# Changing a helical minibinder against a YhcH/YjgK/YiaL family protein

Target, from *Desulfocurvibacter africanus*: MIADVVENWSQYFGNRLDDALEFLRKLDASSPDGEFQIRGADLFARVFGYQTRPRDQNNMEAHRRYIDIQAVLSGAEILEWHPLEGLTAMSAYSSEKDAIVLGRPERPQGLTVLAPGRFAAYFPQDAHMGQIAFCAPEPIRKVVFKVALPLVQAAKL

Starting binder, 65 residues: LEEIIKELKSILEEVEKLELDMYEIIEKYPFKSKQDQRDTKFAVFGVFDRIENDLMRIIFNLENL

Predicted starting complex, target first:
Amino acid sequence: MIADVVENWSQYFGNRLDDALEFLRKLDASSPDGEFQIRGADLFARVFGYQTRPRDQNNMEAHRRYIDIQAVLSGAEILEWHPLEGLTAMSAYSSEKDAIVLGRPERPQGLTVLAPGRFAAYFPQDAHMGQIAFCAPEPIRKVVFKVALPLVQAAKL
Amino acid sequence: LEEIIKELKSILEEVEKLELDMYEIIEKYPFKSKQDQRDTKFAVFGVFDRIENDLMRIIFNLENL
Repeated sequence: MIADVVENWSQYFGNRLDDALEFLRKLDASSPDGEFQIRGADLFARVFGYQTRPRDQNNMEAHRRYIDIQAVLSGAEILEWHPLEGLTAMSAYSSEKDAIVLGRPERPQGLTVLAPGRFAAYFPQDAHMGQIAFCAPEPIRKVVFKVALPLVQAAKL
Repeated sequence: LEEIIKELKSILEEVEKLELDMYEIIEKYPFKSKQDQRDTKFAVFGVFDRIENDLMRIIFNLENL
């Protein structure tokens, strides 16, 4: 997993995702909900909102075909992550949703605070759980980029 | 090489553990306001994330030699 300030985006992705970064920099808290293609099915964004809530109301998830790059437009949340290895599956993999649901661990491997100006990237080996209240439950506006794995693969990967 | 990679992974795990412990401490700390708690969380955990990512990048590059 990766979690950093947006200013460091190119340190992780080089120029491979410059169009996603440009899309992100144009968004704000008032941007409309929806799904937006950037490079067809290989790279798209979902813009939406929700109310954050206590940790115990969520489960872990992981994806197989896409990398999640998550950023916040307003509000803040906790994102927990755990290696996919060592978690108990609660569902079969859904090819329609590109998702598997896993049981919430008592303690994650790590956490990050996601807020405006920051991003987090979750690879297929990274189970993650969001929507967790940073301080008190609050409304949050968010973008999630879905990035097909070939777009970020390098010779060293 | 493998011994150095193992030590780096152990350090990364300790940093991750300290971050979680610090989060639990900060949740219970008697801040004067919710804004003070929020500001402290931003000031501290942003740096933890950078440290963890730098360690992960070192490990990744060494594993791919």

The site spans the target's strand residues Leu111 to Val113, the nearby Arg107, Arg118 and Phe134, and residues near both termini. The binder's first helix lies by Arg107 and Leu111, while its second runs from Phe134 past Thr112 toward Tyr12 and Leu157. All structures and effects on binding described here are computational predictions, not measurements.

Each mutant is built on the current lead, initially the starting binder, and compared with it. Changes always refer to binder residues.

## L20E/D49N

L20E/D49N is predicted to be severely damaging. In the lead, Leu20 on the first helix rests against target residues Arg107 to Leu111. Asp49 on the second hydrogen-bonds to the target's Thr112 and forms a salt bridge with Arg118. The mutant cannot be placed reliably, but charging a hydrophobic contact and neutralizing a salt bridge could each be costly.

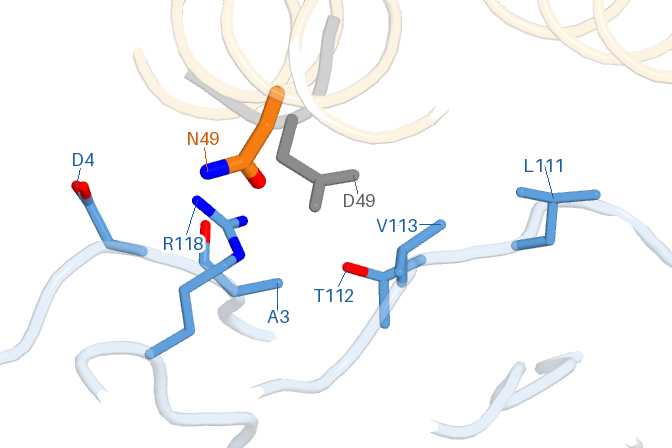
D49N near target Thr112 and Arg118, with the mutant overlaid on the earlier pose; the old side chain is gray, the new one orange and target residues blue. These views use one predicted model apiece and draw its polar contacts as dashes; only those that persist from model to model count as bonds in the text.

## F60L

F60L is predicted to be neutral, and the lead stands. Late in the second helix, Phe60 touches the target's Lys156 and Leu157. Leucine keeps only Leu157, so a smaller hydrophobic side chain seems sufficient in this background.

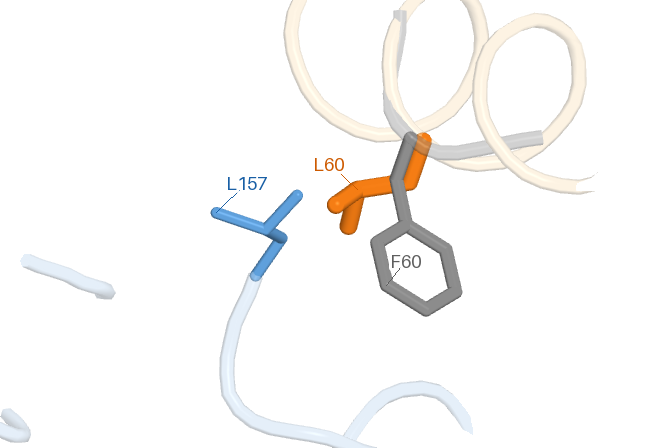
F60L beside target Leu157, with the old binder overlaid on the new pose.

## F45W/R50L

The calculation disfavors F45W/R50L. Midway along the second helix, Phe45 lies against the target's Val113, while Arg50 only grazes Asp4. Tryptophan may be too bulky here, but without a dependable model of the mutant, neither change can be singled out.

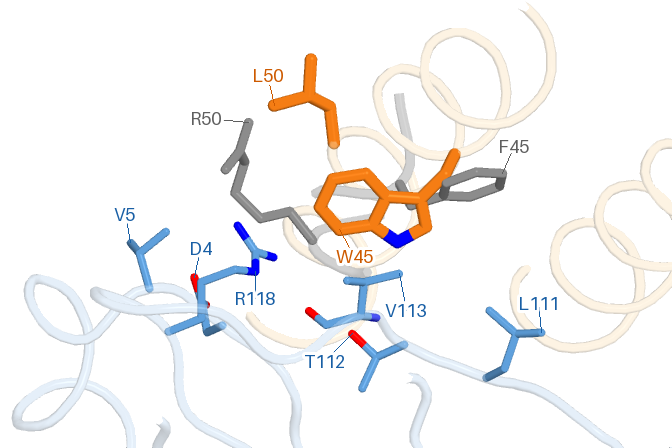
F45W/R50L with target Asp4, Val113 and Arg118.

## K34E

K34E is predicted to be tolerated, without displacing the lead. Lys34, early in the second helix, has no consistent partner, and glutamate merely brushes the target's Cys135 and Ala136. Charge probably matters little this far out.

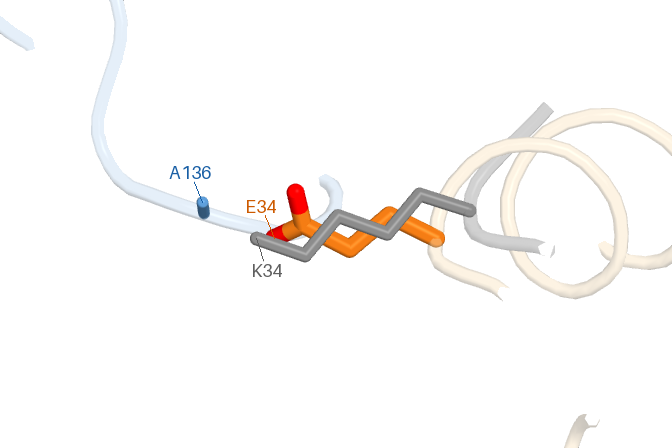
K34E near target Ala136.

## D21E/R57A

D21E/R57A is predicted to destabilize the complex. The lead's Asp21 forms a salt bridge with the target's Arg107, and its Arg57 leans on Tyr12. Glutamate keeps the charge but changes its reach, while alanine removes most of a long side chain. Either could matter, and the mutant's placement is too uncertain to say which.

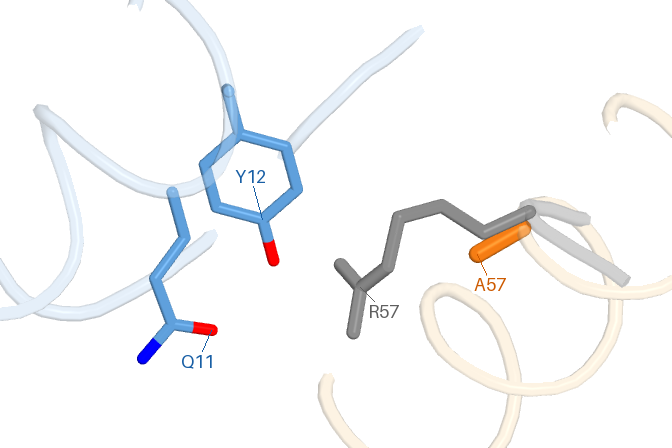
R57A near target Gln11 and Tyr12, with the mutant overlaid on the earlier pose.

## E16Q

E16Q is predicted to strengthen binding and becomes the current lead. On the first helix, Glu16 hydrogen-bonds to the target's Gln109, whereas glutamine settles against Trp81. A neutral amide may sit more easily beside that ring than a carboxylate does. Elsewhere, the binder's Met56 gains contact with Ile2 and Ala3, and its Arg38 leaves Phe134.

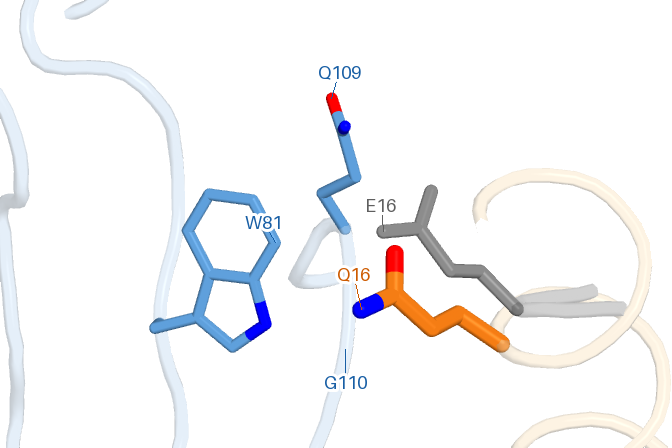
E16Q among target Trp81, Gln109 and Gly110.

## N53G/M56K

N53G/M56K is predicted to be deleterious. On the second helix, Asn53 touches the target's Asp4, and Met56 covers Ile2 and Ala3. Glycine barely reaches Tyr12, and lysine turns to Met1, hydrogen-bonding to its backbone. The binder's Phe60 also loses Tyr12. Giving up hydrophobic contact for a charged group may be the cost, though the two changes are not separated.

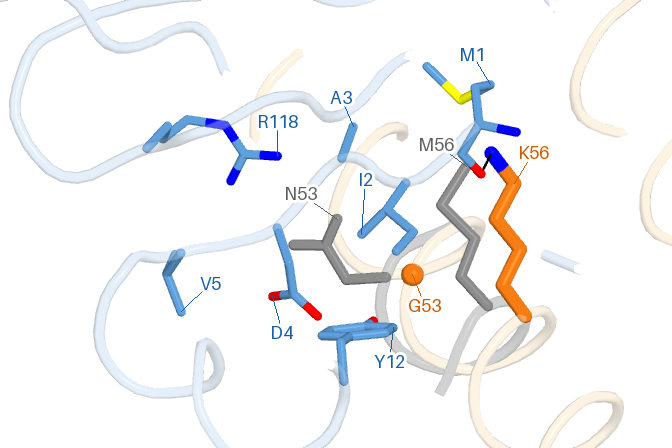
N53G/M56K near target Met1, Ile2, Ala3, Asp4 and Tyr12.

## E24Q/F45W

E24Q/F45W is predicted to weaken binding. Glu24 on the first helix forms a salt bridge with the target's Arg107, and glutamine finds no lasting partner. Trp45 keeps Val113 and reaches Arg118, but the first helix loses contacts with Trp81, Gly110 and Leu111. The missing charge, the larger ring or both could be loosening that helix.

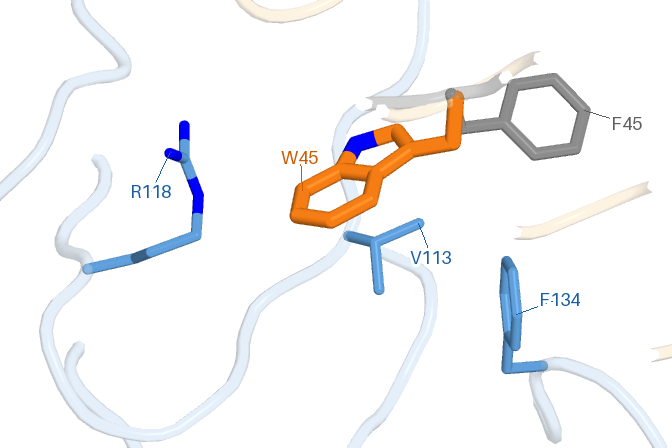
F45W with target Val113, Arg118 and Phe134.

## E19Y

The calculation favors E19Y, which joins E16Q in the current lead. Both side chains at this first-helix position touch the target's Leu111, but an aromatic ring is plausibly a better partner for leucine than an acid is. The binder's Arg38 and Phe45 now reach Phe134, and Asp49 regains its hydrogen bond to Thr112, although Gln16 leaves Trp81.

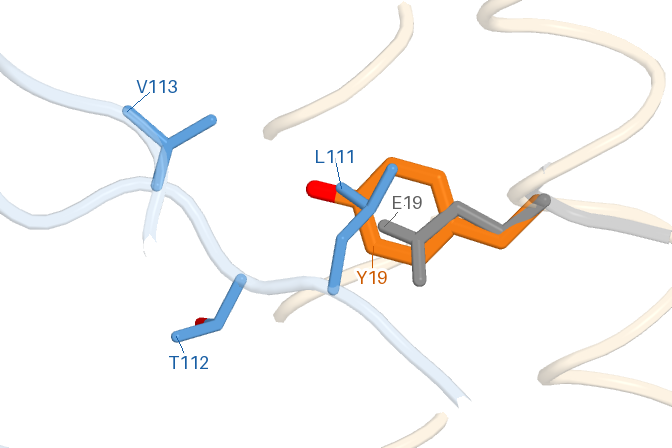
E19Y beside target Leu111, Thr112 and Val113.

## K17D/F42L

K17D/F42L is predicted to be advantageous, and both changes are carried forward. Residue 17 keeps its backbone hydrogen bond to the target's Arg107, and aspartate adds a salt bridge where lysine offered a like charge. On the second helix, Leu42 touches Phe134 just as Phe42 does. The charge pairing is an attractive explanation, but neither change is tested alone.

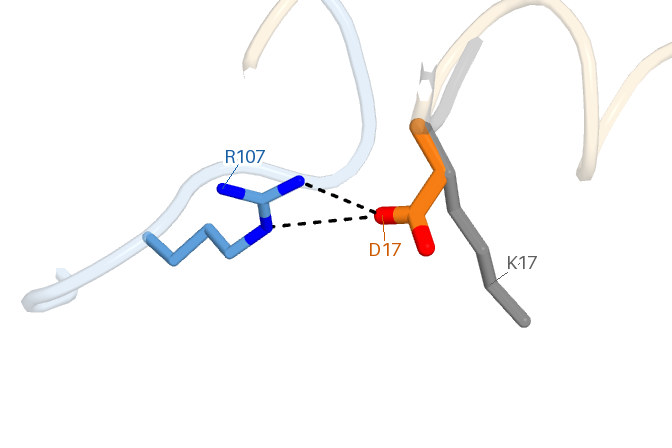
K17D next to target Arg107.

## D49K/F60Y

D49K/F60Y is predicted to be strongly deleterious. Lys49 hydrogen-bonds to the target's Leu111 backbone, but gives up the Thr112 hydrogen bond and Arg118 salt bridge made by aspartate. Phe60 by now touches the target's Ile2 and Tyr12, and tyrosine keeps only Tyr12. Both mutants lacking Asp49 fare very poorly, which suggests that the acid matters, though each carries a second change.

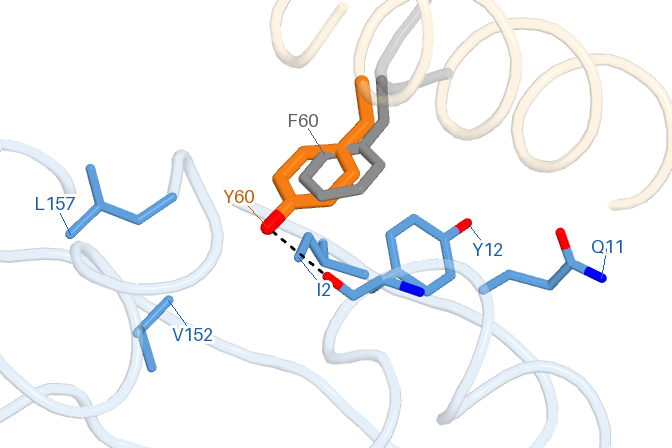
F60Y among target Ile2, Tyr12 and Leu157.

## Y19Q/F60L

Y19Q/F60L is predicted to destabilize the complex substantially. Gln19 still touches the target's Leu111, but with less nonpolar surface than tyrosine. Leu60 trades Ile2 and Tyr12 for Leu157, and the binder's Tyr23 and Met56 lose Ile78 and Ile2, respectively. The earlier neutral prediction for F60L casts suspicion on Y19Q, but Phe60 has different partners in this lead and may now matter more.

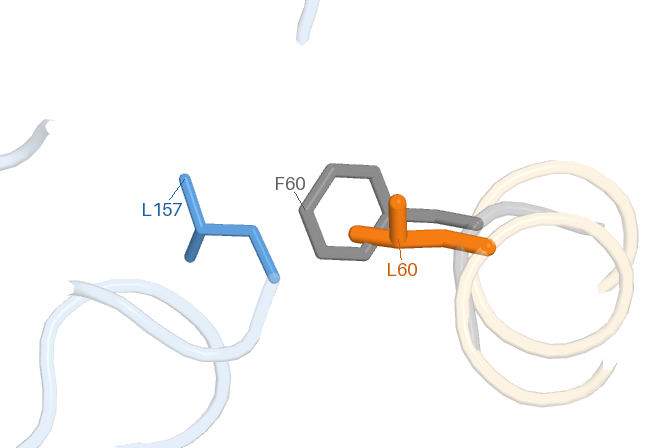
F60L near target Leu157, with the old binder overlaid on the new pose.

## D36E

D36E is predicted to be neutral and is not kept. Neither acid at this second-helix position makes sustained contact with the target, so the extra methylene has little to affect.

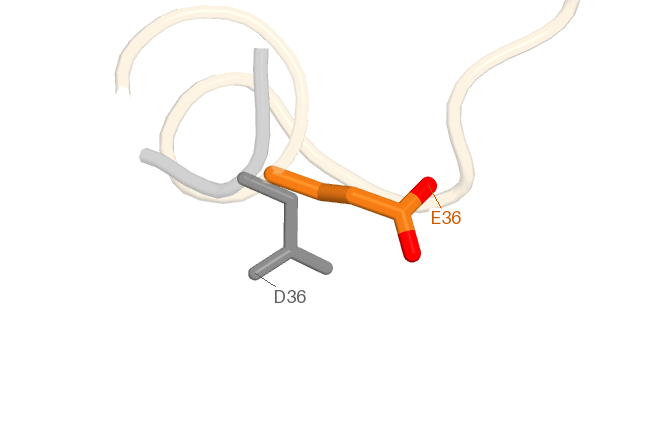
D36E, with no target residue close enough to be drawn.

## Q16L/E63W

Q16L/E63W is disfavored by the calculation. In this lead, Gln16 hydrogen-bonds to the target's Gln109; leucine cannot, and touches Gly110 instead. Near the binder's C-terminus, tryptophan reaches the target's Lys156, whereas Glu63 has no regular partner. The binder's Leu20 also loses Gly110, and Asp49 its hydrogen bond to Thr112. The new nonpolar contacts apparently fail to repay these losses.

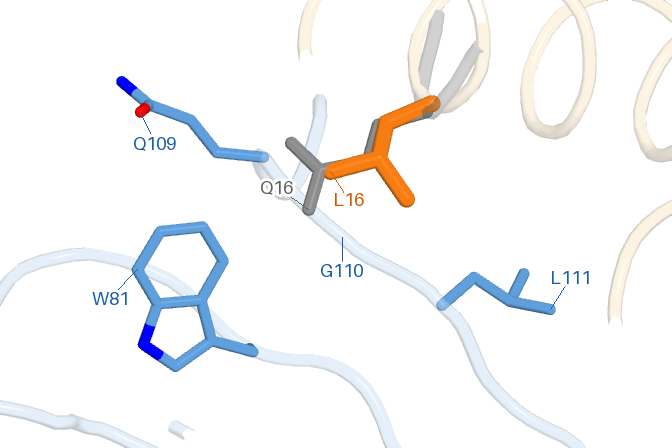
Q16L among target Trp81, Gln109, Gly110 and Leu111.

## Q16E/Y19E

Q16E/Y19E is predicted to weaken binding sharply. It restores both original glutamates: Glu16 loses the hydrogen bond to the target's Gln109 and only skims the surface, while Glu19 stays against Leu111. Also lost are the binder's Glu24 salt bridge to Arg107, Phe45 contact with Phe134 and Asp49 hydrogen bond to Thr112. Together with the single changes, this suggests that acids suit neither position.

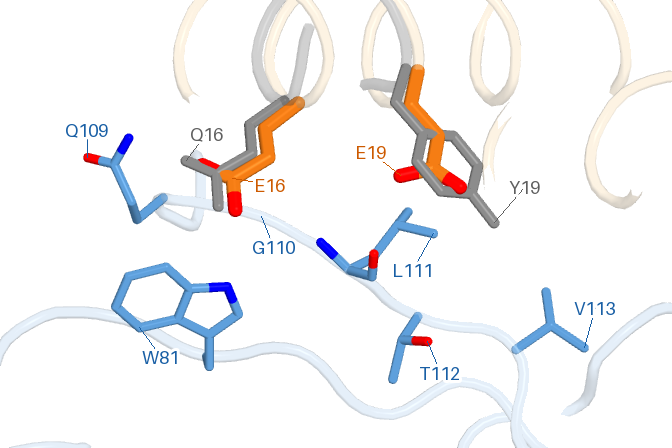
Q16E/Y19E alongside target Trp81, Gln109 and Leu111.

## N53I

N53I is predicted to be damaging. Asn53 here touches the target's Asp4 and hydrogen-bonds to Arg118. Isoleucine keeps the former contact but cannot make the bond, and the second helix also loses interactions with Thr112, Cys135 and Glu138. A branched hydrophobic group may fit poorly between these charged residues.

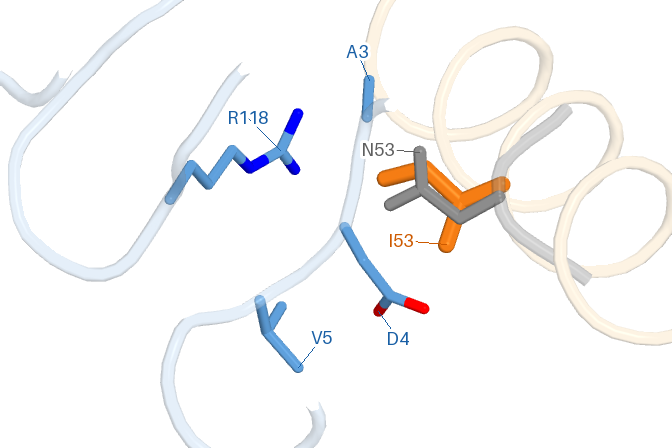
N53I near target Asp4 and Arg118.

## N53G/M56I

N53G/M56I is predicted to be beneficial and becomes the current lead. Glycine also gives up the bond to the target's Arg118, lying only lightly against Ala3, Asp4 and Tyr12, so that bond appears dispensable. Ile56 contacts the target's Ile2 and Tyr12, where methionine spans Met1 to Ala3. The binder's Gln16 loses its bond to Gln109. The contrast with N53G/M56K points to a hydrophobic preference at 56, though the backgrounds differ and glycine's own contribution is unknown.

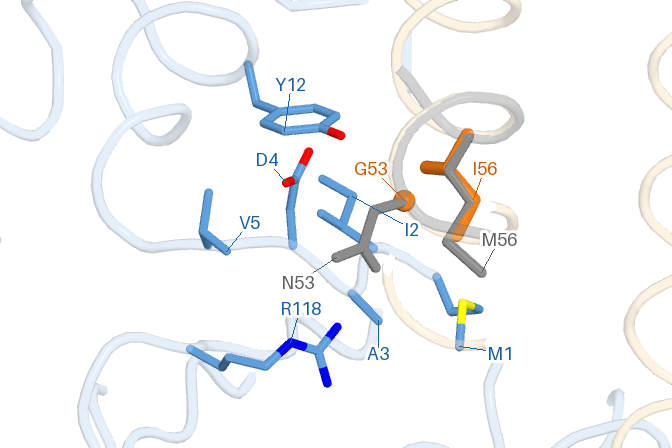
N53G/M56I with target Ile2, Ala3, Asp4 and Tyr12.

## T40I/F45L

T40I/F45L is predicted to be tolerated but brings no clear gain, so the lead stands. Position 40 on the second helix stays clear of the target, and Leu45 keeps Val113 while losing Phe134. The binder's Tyr19 gains contact with Thr112 and a hydrogen bond to the Val113 backbone, perhaps compensating, while Leu20 loses Gly110.

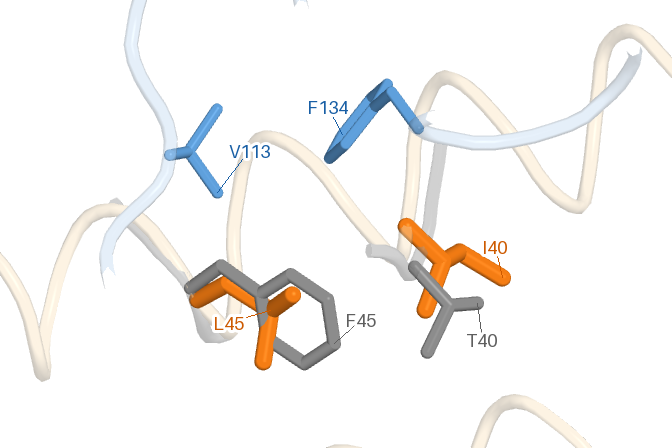
T40I/F45L with target Val113 and Phe134.

## The final design

The best design carries E16Q/K17D/E19Y/F42L/N53G/M56I. The calculation favors it over the starting binder by a wide margin and models its interface with confidence.

Final binder: LEEIIKELKSILEEVQDLYLDMYEIIEKYPFKSKQDQRDTKLAVFGVFDRIEGDLIRIIFNLENL

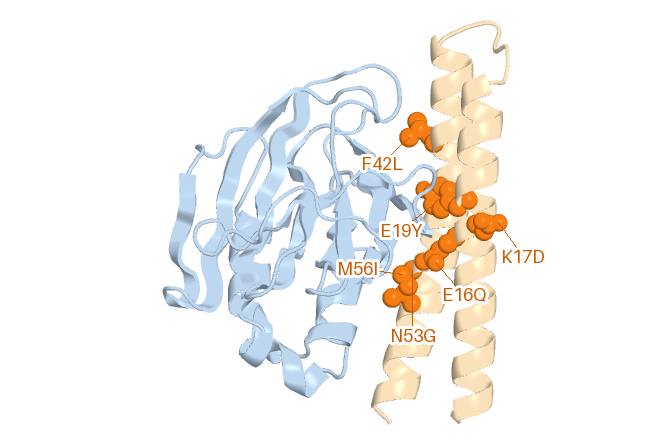
The final complex, with the target pale blue, the binder pale orange and side chains that differ from the start as orange spheres.

## What this target wants

On the binder's first helix, the predictions favor acids at 17 and 21 facing the target's Arg107, and nonpolar surface from Tyr19, Leu20 and Tyr23 around Leu111. Glutamine is preferred at 16, although it has no steady contact in the final model.

On the second helix, they favor keeping Asp49 against the target's Thr112 and Arg118. Binder residues Arg38, Lys41, Leu42 and Phe45 gather around Phe134, with leucine also acceptable at 45. Further along, hydrophobic Ile56 and Phe60 join Arg57 around the target's Tyr12, with Arg57 also pairing with Asp4. Glycine at 53 is favored in combination with Ile56. The changes tried at peripheral positions 34, 36 and 40 make little difference.

The predictions argue against acids at 16 and 19 and isoleucine at 53. On evidence from paired changes only, they also discourage replacing Asp49, charging 20 or 56, neutralizing Glu24, and putting tryptophan at 45.